An antibody Fv against a DivIVA domain-containing protein

Our target is a DivIVA domain-containing protein from Bifidobacterium bifidum, and the sequence we use may be just one domain of it. The site is made of helical surface and neighbouring loops, where charged side chains lie among leucines and aromatic rings.

Here is the target: MMTDMITSIQLDETPLRQSPQTKPGDRYRQQDVDTLLRLASFSLDHPNEKLALTAREIRTWGIPTTIYGYDKDEIDDLLDRIATTLEQLQSNGEETEAGR

Here is the Fv we start from: VH: EVKLHQSGAELVNPGASVKISCKAPGYDFTDYLMEWVKQRPGHGLEWIGEIFIRSGLTNYNEKFKDKATFTADTSSNTAYMQLSSLTSDDSAVYYCAKGFIQYWGQGTTVTVSS VL: DIELTQSPSSMYASLGERVTITCKASQDIKKYLNWFQQKPGKSPKTLIYHADNLKDGVPSRFSGSGSGQDYSLIISSLEFEDMGIYYCLQYLVVPLTFGGGTKLELK

A model of the two together, with the target as the first chain:
């Protein structure tokens, strides 16, 4: 659990490189990934604001694939770390409110 | 509540630079996403770009990437935008805004003399 | 870039009238849209965030709705203080973009 956590700094400093696909569907389009990661970076700093993404929203976002883009497996792993982190940060906020 | 306080009006010569400050009092300044917006009559509102204060990550509107530079000083809770190589097209009111543009500064008027 | 088209560009309305201002995006923006009011000589003031959330301290006569590409700001019963220019903003995709504005004037 703790080994899957990621901070906004770690996310923003993550090096991502585009490369040609090696099989159909194994590259994500850069712009769509960058859009989602920008929203995720905000959400990691502000997990309890209504503007924050949820893990469900990340997992269902839907990212187009392309012939030259980010590696799908690397992005899927990164998004899973973000979603897991947000689940924990958002559950902790709900626990403090519900403490009756 | 977020209260953003911008530096005062500037009257500057063509070709000069100006540095606009945006002070955000509070303990959570490093969590800020600071946006910068330009407004002038006939051109509406234009997004210049943003800075994630914690990481220093910046995103610039391509239109402004050679015009504007964002920095921040966490010891003074202040974000900055520097505008370079000023022309009459740069005469405008400039705003800082926080939280995906949910809270606005009061604006800073820049006038480039002709 | 995502284009936001506001309608109408200007309008006259009477006190107590229901006013609707629309904002159409060139692509799905997933409710990542804010509404602002600006009065002459003042900075913009946020009314609605994330399409339909009323900002604290904003009168309940203001509301927002929409999804996908089509969004609306609604003033249920116009007050004199509501005169000004209204803007929408999308913040999903960089560069962030504003609508052209809607000038609301008293009839």
């Amino acid at each position: 659990m703790m080994t899957d956590m990621i901070t906004s700094i770690q996310l923003d400093e993550t090096p991502l490189r585009q490369s040609p696909q090696t099989k159909p569907g194994d590259r994500y389009r850069q712009q769509d990934v960058d859009t989602l990661l920008r929203l995720a970076s905000f959400s990691l700093d502000h997990p309890n604001e209504k503007l924050a993404l949820t893990a469900r929203e990340i997992r269902t976002w839907g990212i187009p694939t392309t012939i030259y883009g980010y590696d799908k497996d690397e992005i899927d792993d990164l998004l899973d770390r973000i979603a897991t982190t947000l689940e924990q940060l958002q559950s902790n906020g709900e626990e403090t409110e519900a403490g009756r | 509540e977020v209260k953003l306080h911008q530096s005062g009006a500037e009257l500057v010569n063509p070709g000069a630079s100006v540095k606009i400050s945006c002070k955000a009092p509070g303990y959570d300044f490093t969590d800020y996403l600071m946006e910068w917006v330009k407004q002038r009559p006939g051109h509406g509102l234009e997004w210049i770009g943003e800075i994630f204060i914690r990481s220093g990550l910046t995103n610039y509107n391509e239109k402004f990437k050679d015009k504007a530079t964002f920095t921040a000083d966490t010891s003074s809770n202040t974000a900055y935008m520097q505008l370079s190589s000023l022309t009459s097209d740069d005469s405008a009111v400039y705003y800082c805004a926080k939280g995906f543009i949910q809270y606005w500064g009061q604006g800073t008027t820049v006038t480039v003399s002709s | 870039d995502i284009e936001l088209t506001q309608s109408p560009s200007s309008m006259y309305a009477s006190l107590g009238e229901r006013v609707t201002i629309t904002c159409k995006a060139s692509q799905d923006i997933k409710k990542y849209l804010n509404w602002f009011q600006q009065k002459p000589g003042k900075s913009p003031k946020t009314l609605i965030y994330h399409a339909d959330n009323l900002k604290d301290g904003v009168p309940s006569r203001f509301s927002g709705s929409g999804s996908g590409q089509d969004y609306s700001l609604i003033i249920s019963s116009l007050e004199f203080e509501d005169m000004g220019i209204y803007y929408c903003l999308q913040y999903l995709v960089v560069p962030l973009t504003f609508g052209g504005g809607t000038k609301l004037e008293l009839k």

Every structure and outcome that follows is a prediction from a structural model, plausible but never measured. HC and LC mark the binder's heavy and light chains, numbered sequentially along each chain and not by an antibody scheme.

At the outset, the binder's CDR-H2 loop reaches the target's Ile9, Asp12 and Asp45, all three heavy-chain CDRs meet its Phe42, and both chains gather around its Arg38. The light chain covers the target's Leu51 and Trp61. We compare each step with the working design, the best one so far.

Step 1. We begin in CDR-H1 with asparagine in place of HC Asp31, and by the model the variant is far less likely to bind. The aspartate makes a backbone hydrogen bond to the target's His46 and sits close to the like charge of its Asp45. You might expect removing that charge to help, yet the model can no longer place the binder reliably. The contacts do not explain this, and we keep the aspartate.

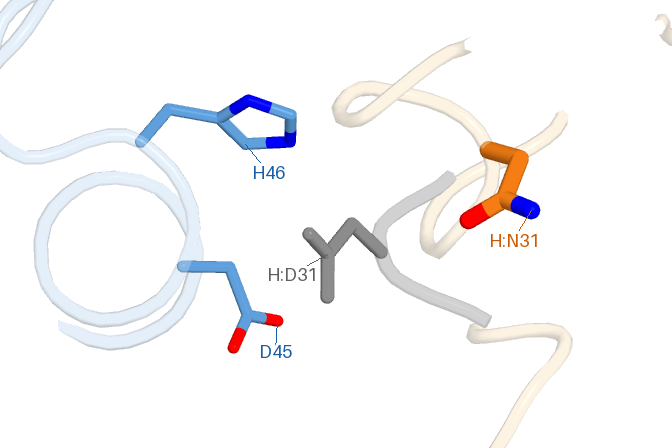
Asparagine (orange) in place of HC Asp31 (gray), laid onto the earlier pose, with the target's Asp45 and His46 in blue. Throughout, dashed lines are the polar contacts of just the one model drawn; the text goes by what most predictions agree on, which may be fewer bonds.

Step 2. Aspartate in place of HC Asn59, in CDR-H2, makes predicted binding far less likely. The asparagine only grazes the target's Arg38, and the variant has no dependable position on the target. HC Glu35 and HC Glu50 already pair with that arginine, so another acid may crowd too much negative charge together.

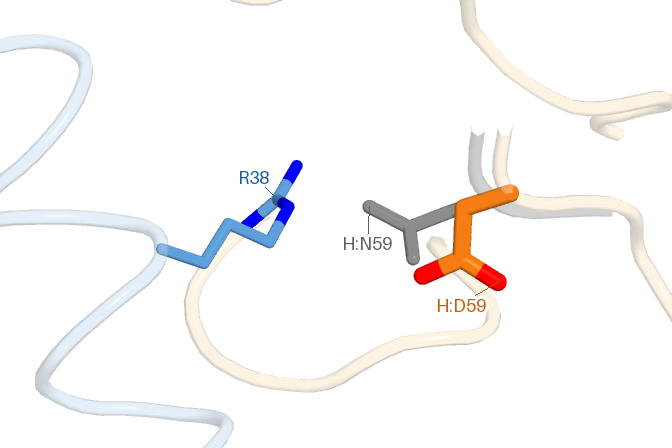
Aspartate in place of HC Asn59, laid onto the earlier pose, with the target's Arg38.

Step 3. With asparagine in place of LC Leu92, in CDR-L3, the model finds binding much less likely. The leucine rests against the target's Thr35 and Trp61, and without it the docking becomes uncertain. A small polar amide is probably a poor substitute for hydrocarbon beside a tryptophan ring.

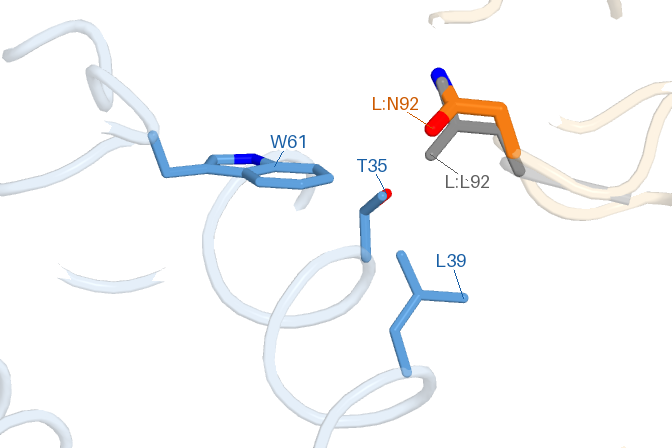
Asparagine in place of LC Leu92, laid onto the earlier pose, with the target's Thr35, Leu39 and Trp61.

Step 4. Next door, methionine in place of LC Tyr91 leaves the Fv far less likely to bind, by the model. The tyrosine leans on the target's Leu51 while its backbone hydrogen-bonds to the target's Arg38. Methionine has the same backbone, but no reliable complex emerges. Perhaps the rigid ring holds the loop in position as a flexible chain cannot.

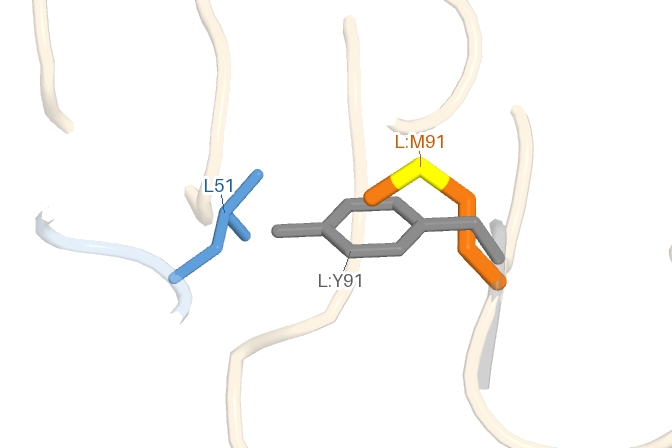
Methionine in place of LC Tyr91, with the target's Leu51.

Step 5. In CDR-L1 we put aspartate in place of LC Lys30, and the modelled likelihood of binding falls sharply. The lysine lies against the target's Trp61, whereas the variant cannot be placed with confidence. A long, positive side chain generally suits an electron-rich indole ring, and a short acid offers neither the reach nor the charge.

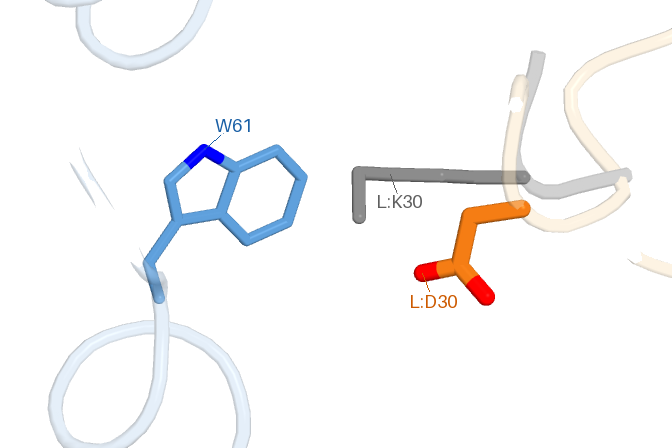
Aspartate in place of LC Lys30, with the target's Trp61.

Step 6. Tyrosine in place of the same LC Lys30 is also predicted to be far less likely to bind. A ring could in principle take over the lysine's contact with the target's Trp61, but the model settles on no clear arrangement. Bulk alone seems insufficient, which points toward positive charge or flexibility.

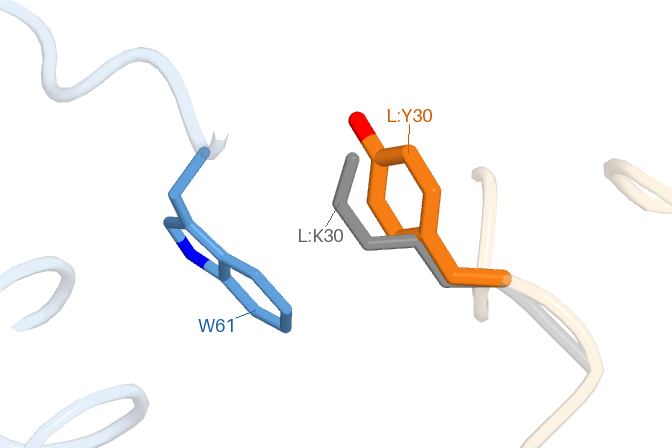
Tyrosine in place of LC Lys30, laid onto the earlier pose, with the target's Trp61.

Step 7. Lysine in place of HC Leu57, in CDR-H2, makes the Fv more likely to bind, by the model. Both side chains rest against the target's Asp12, and elsewhere LC Asn53 gains contact with the target's Lys50. No salt bridge appears at the replaced position, but a positive charge is plausibly a better neighbour for an acid. HC Lys57 joins the working design.

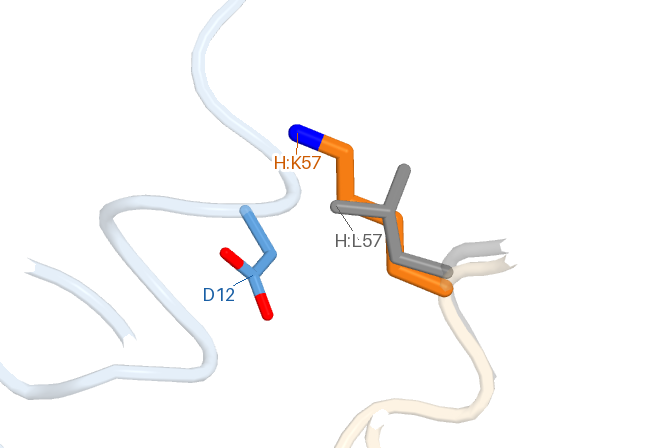
Lysine in place of HC Leu57, with the target's Asp12.

Step 8. We combine glutamine in place of HC Arg54 with leucine in place of HC Lys57, and predicted binding becomes far less likely. Glutamine keeps the arginine's contact with the target's Ile9 but loses its salt bridge to Asp45, while leucine still touches the target's Asp12. CDR-H2 thus gives up two positive charges facing acids, a likely cause. Since the leucine also undoes the previous gain, we cannot blame glutamine alone. Neither replacement is kept.

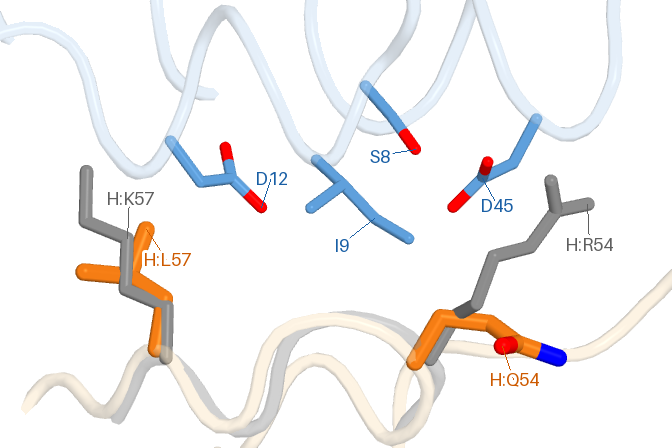
Glutamine in place of HC Arg54 and leucine in place of HC Lys57, with the target's Ser8, Ile9, Asp12 and Asp45.

Step 9. Valine in place of HC Phe52, in the same loop, gives a variant the model considers much less likely to bind. The phenylalanine spans the target's Arg38, Ser41 and Phe42 along one helix face. With valine the placement is unresolved, presumably because so short a side chain cannot cover that surface.

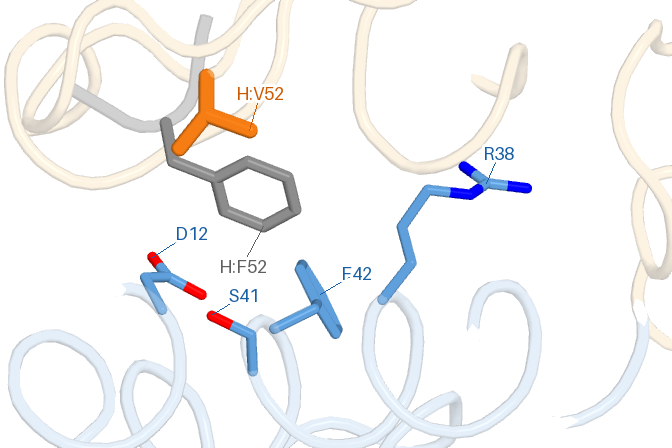
Valine in place of HC Phe52, with the target's Asp12, Arg38, Ser41 and Phe42.

Step 10. Now take aspartate in place of HC Glu50, at the start of CDR-H2: by the model, binding is far less likely. The glutamate forms a salt bridge with the target's Arg38, and the variant yields no trustworthy complex. The charge is unchanged and the chain is one carbon shorter, so reach appears to matter.

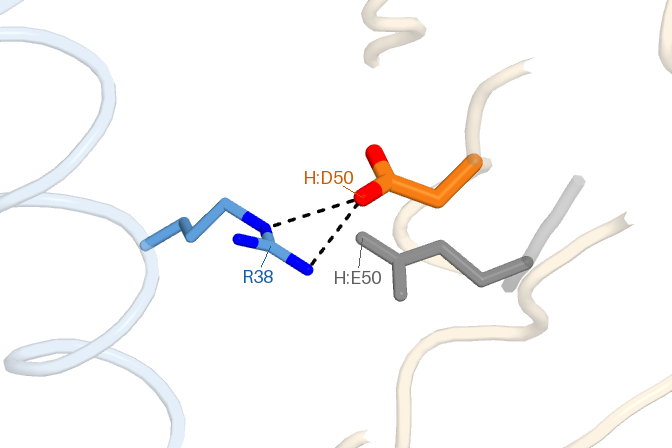
Aspartate in place of HC Glu50, with the target's Arg38.

Step 11. In CDR-H3, valine in place of HC Phe100 greatly lowers the predicted chance of binding. This ring sits at the heart of the site, against the target's Arg38, Leu39 and Phe42. Valine is hydrophobic too, but it probably leaves a hollow, and the model loses its confidence in the docking.

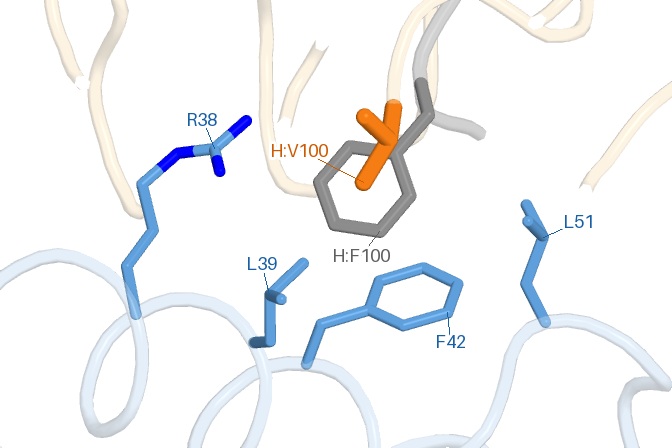
Valine in place of HC Phe100, with the target's Arg38, Leu39, Phe42 and Leu51.

Step 12. One residue earlier, serine in place of HC Gly99 raises the predicted chance of binding. The glycine only brushes the target's Phe42 and Leu51, whereas serine makes real contact with Phe42. A small side chain may fill a gap here, and it may also steady the loop. We carry HC Ser99 forward alongside HC Lys57.

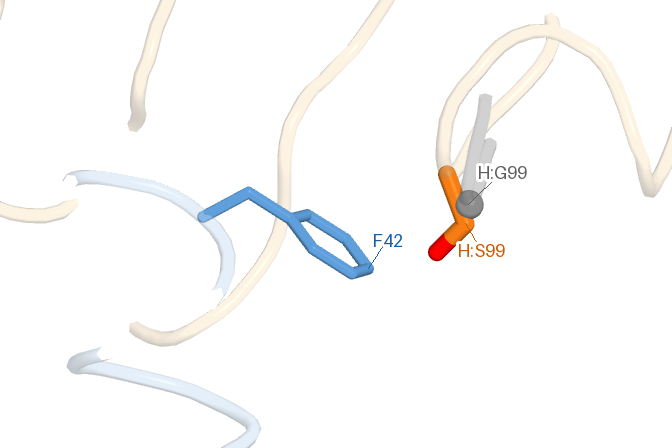
Serine in place of HC Gly99, with the target's Phe42.

Step 13. With threonine in place of HC Glu50, the Fv is far less likely to bind, by the model. Threonine has no charge with which to replace the salt bridge to the target's Arg38, and the binder's position becomes uncertain. Together with the aspartate result, this suggests that the position needs both charge and length.

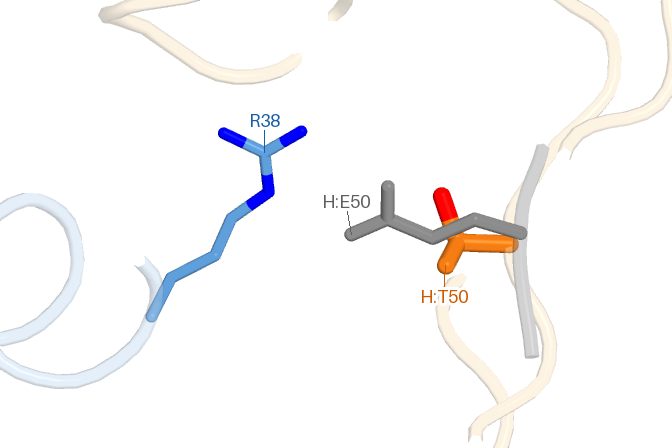
Threonine in place of HC Glu50, laid onto the earlier pose, with the target's Arg38.

Step 14. We return to valine in place of HC Phe100, now beside HC Ser99, and modelled binding is again far less likely. The ring's contacts with the target's Arg38, Leu39 and Phe42 give way to an unreliable docking. The neighbouring serine evidently cannot make up for the missing ring.

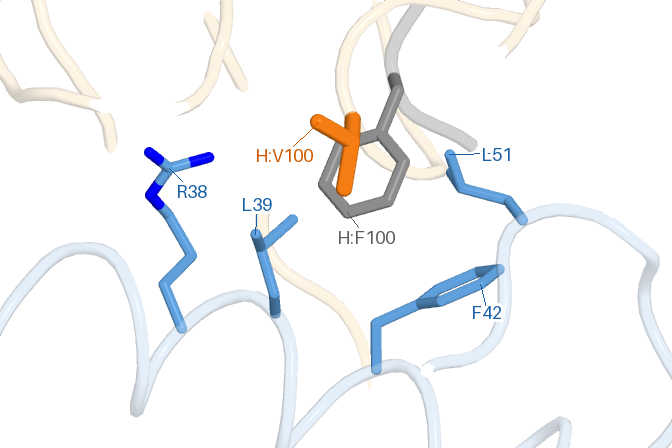
Valine in place of HC Phe100, with the target's Arg38, Leu39, Phe42 and Leu51.

Step 15. Alanine in place of HC Ser55, in CDR-H2, is less likely to bind according to the model. Alanine still touches the target's Ile9 and Asp12, but it lacks the hydroxyl that hydrogen-bonds to that aspartate. The lost bond probably explains the decline, which comes even though HC Gln102 gains contact with the target's Leu51. The serine stays.

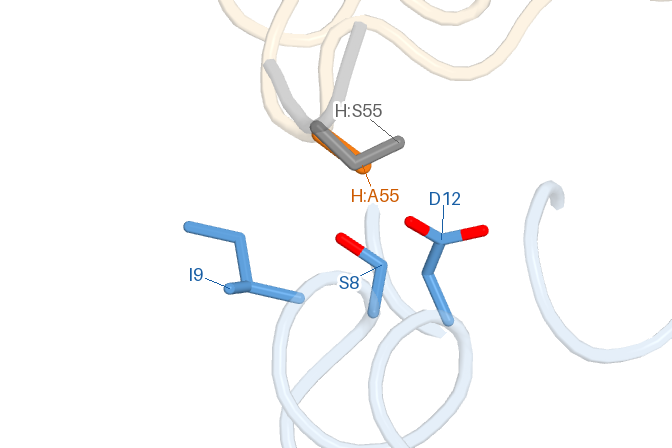
Alanine in place of HC Ser55, with the target's Ser8, Ile9 and Asp12.

Step 16. We pair lysine in place of HC Arg54 with arginine in place of LC Lys30, and the model finds binding more likely. HC Lys54 keeps the contact with the target's Ile9 and the salt bridge to its Asp45, and now also nestles against that aspartate. LC Arg30 stays against the target's Trp61 and adds a hydrogen bond to its backbone. Each keeps its charge and may fit better, but we cannot separate their contributions. Both enter the working design.

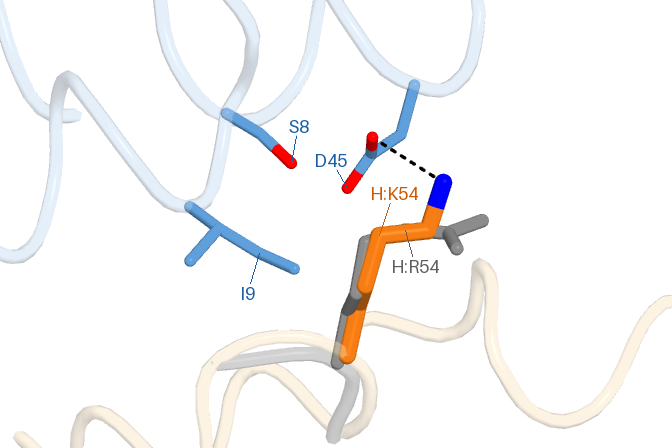
Lysine in place of HC Arg54, with the target's Ser8, Ile9 and Asp45.

Step 17. Valine in place of HC Leu33, in CDR-H1, leaves the Fv about as likely to bind, by the model. The leucine presses on the target's Phe42, while valine hardly reaches it, and HC Phe52 loses its contact with that ring too. These losses do not explain an unchanged outcome, though they suggest some tolerance here. The working design keeps its leucine.

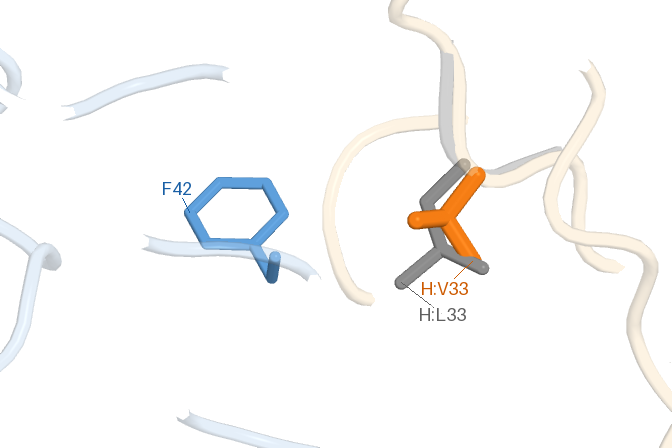
Valine in place of HC Leu33, with the target's Phe42.

Step 18. Threonine in place of HC Asp28, together with asparagine in place of LC Arg30, makes predicted binding far less likely. Neither residue at the CDR-H1 position has a steady contact with the target. The asparagine loses the backbone hydrogen bond to the target's Trp61 and only skims that residue, and LC Asn53 loses contact with the target's Lys50. The light-chain replacement is the likelier cause, given the earlier results there, but it is not tested alone. We keep neither.

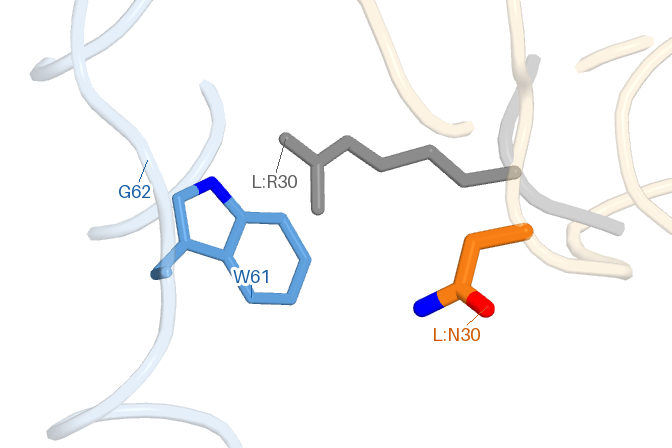
Asparagine in place of LC Arg30, with the target's Trp61 and Gly62.

The best design overall is the one from step 16, carrying HC Lys54, HC Lys57, HC Ser99 and LC Arg30. By the model it is far more likely to bind than the starting Fv, and its interface is predicted with confidence.

Here is its sequence: VH: EVKLHQSGAELVNPGASVKISCKAPGYDFTDYLMEWVKQRPGHGLEWIGEIFIKSGKTNYNEKFKDKATFTADTSSNTAYMQLSSLTSDDSAVYYCAKSFIQYWGQGTTVTVSS VL: DIELTQSPSSMYASLGERVTITCKASQDIRKYLNWFQQKPGKSPKTLIYHADNLKDGVPSRFSGSGSGQDYSLIISSLEFEDMGIYYCLQYLVVPLTFGGGTKLELK

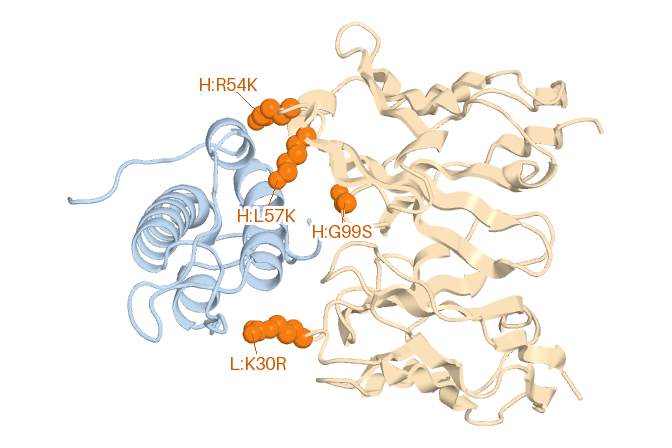
The whole final complex, with the target in pale blue, the binder in pale orange and the side chains that differ from the start as orange spheres.

So what does this target want from a binder? At the centre, around its Arg38 and Phe42, the predictions favor aromatic rings at HC 52 and HC 100, a glutamate at HC 50 long enough to reach the arginine, and serine over glycine at HC 99. Facing the target's Asp12 and Asp45, they favor positive side chains at HC 54 and HC 57, with a hydroxyl at HC 55. On the light chain they favor tyrosine at LC 91 and, against the target's Trp61, leucine at LC 92 and a long, positive side chain at LC 30.

The predictions argue against shrinking the central rings, shortening or neutralizing HC Glu50, and giving up the positive charges at the edges of the site. They also disfavor an acid at HC 59 and asparagine at HC 31, a reminder that a charge change which looks sensible beside one target residue may not suit the interface as a whole.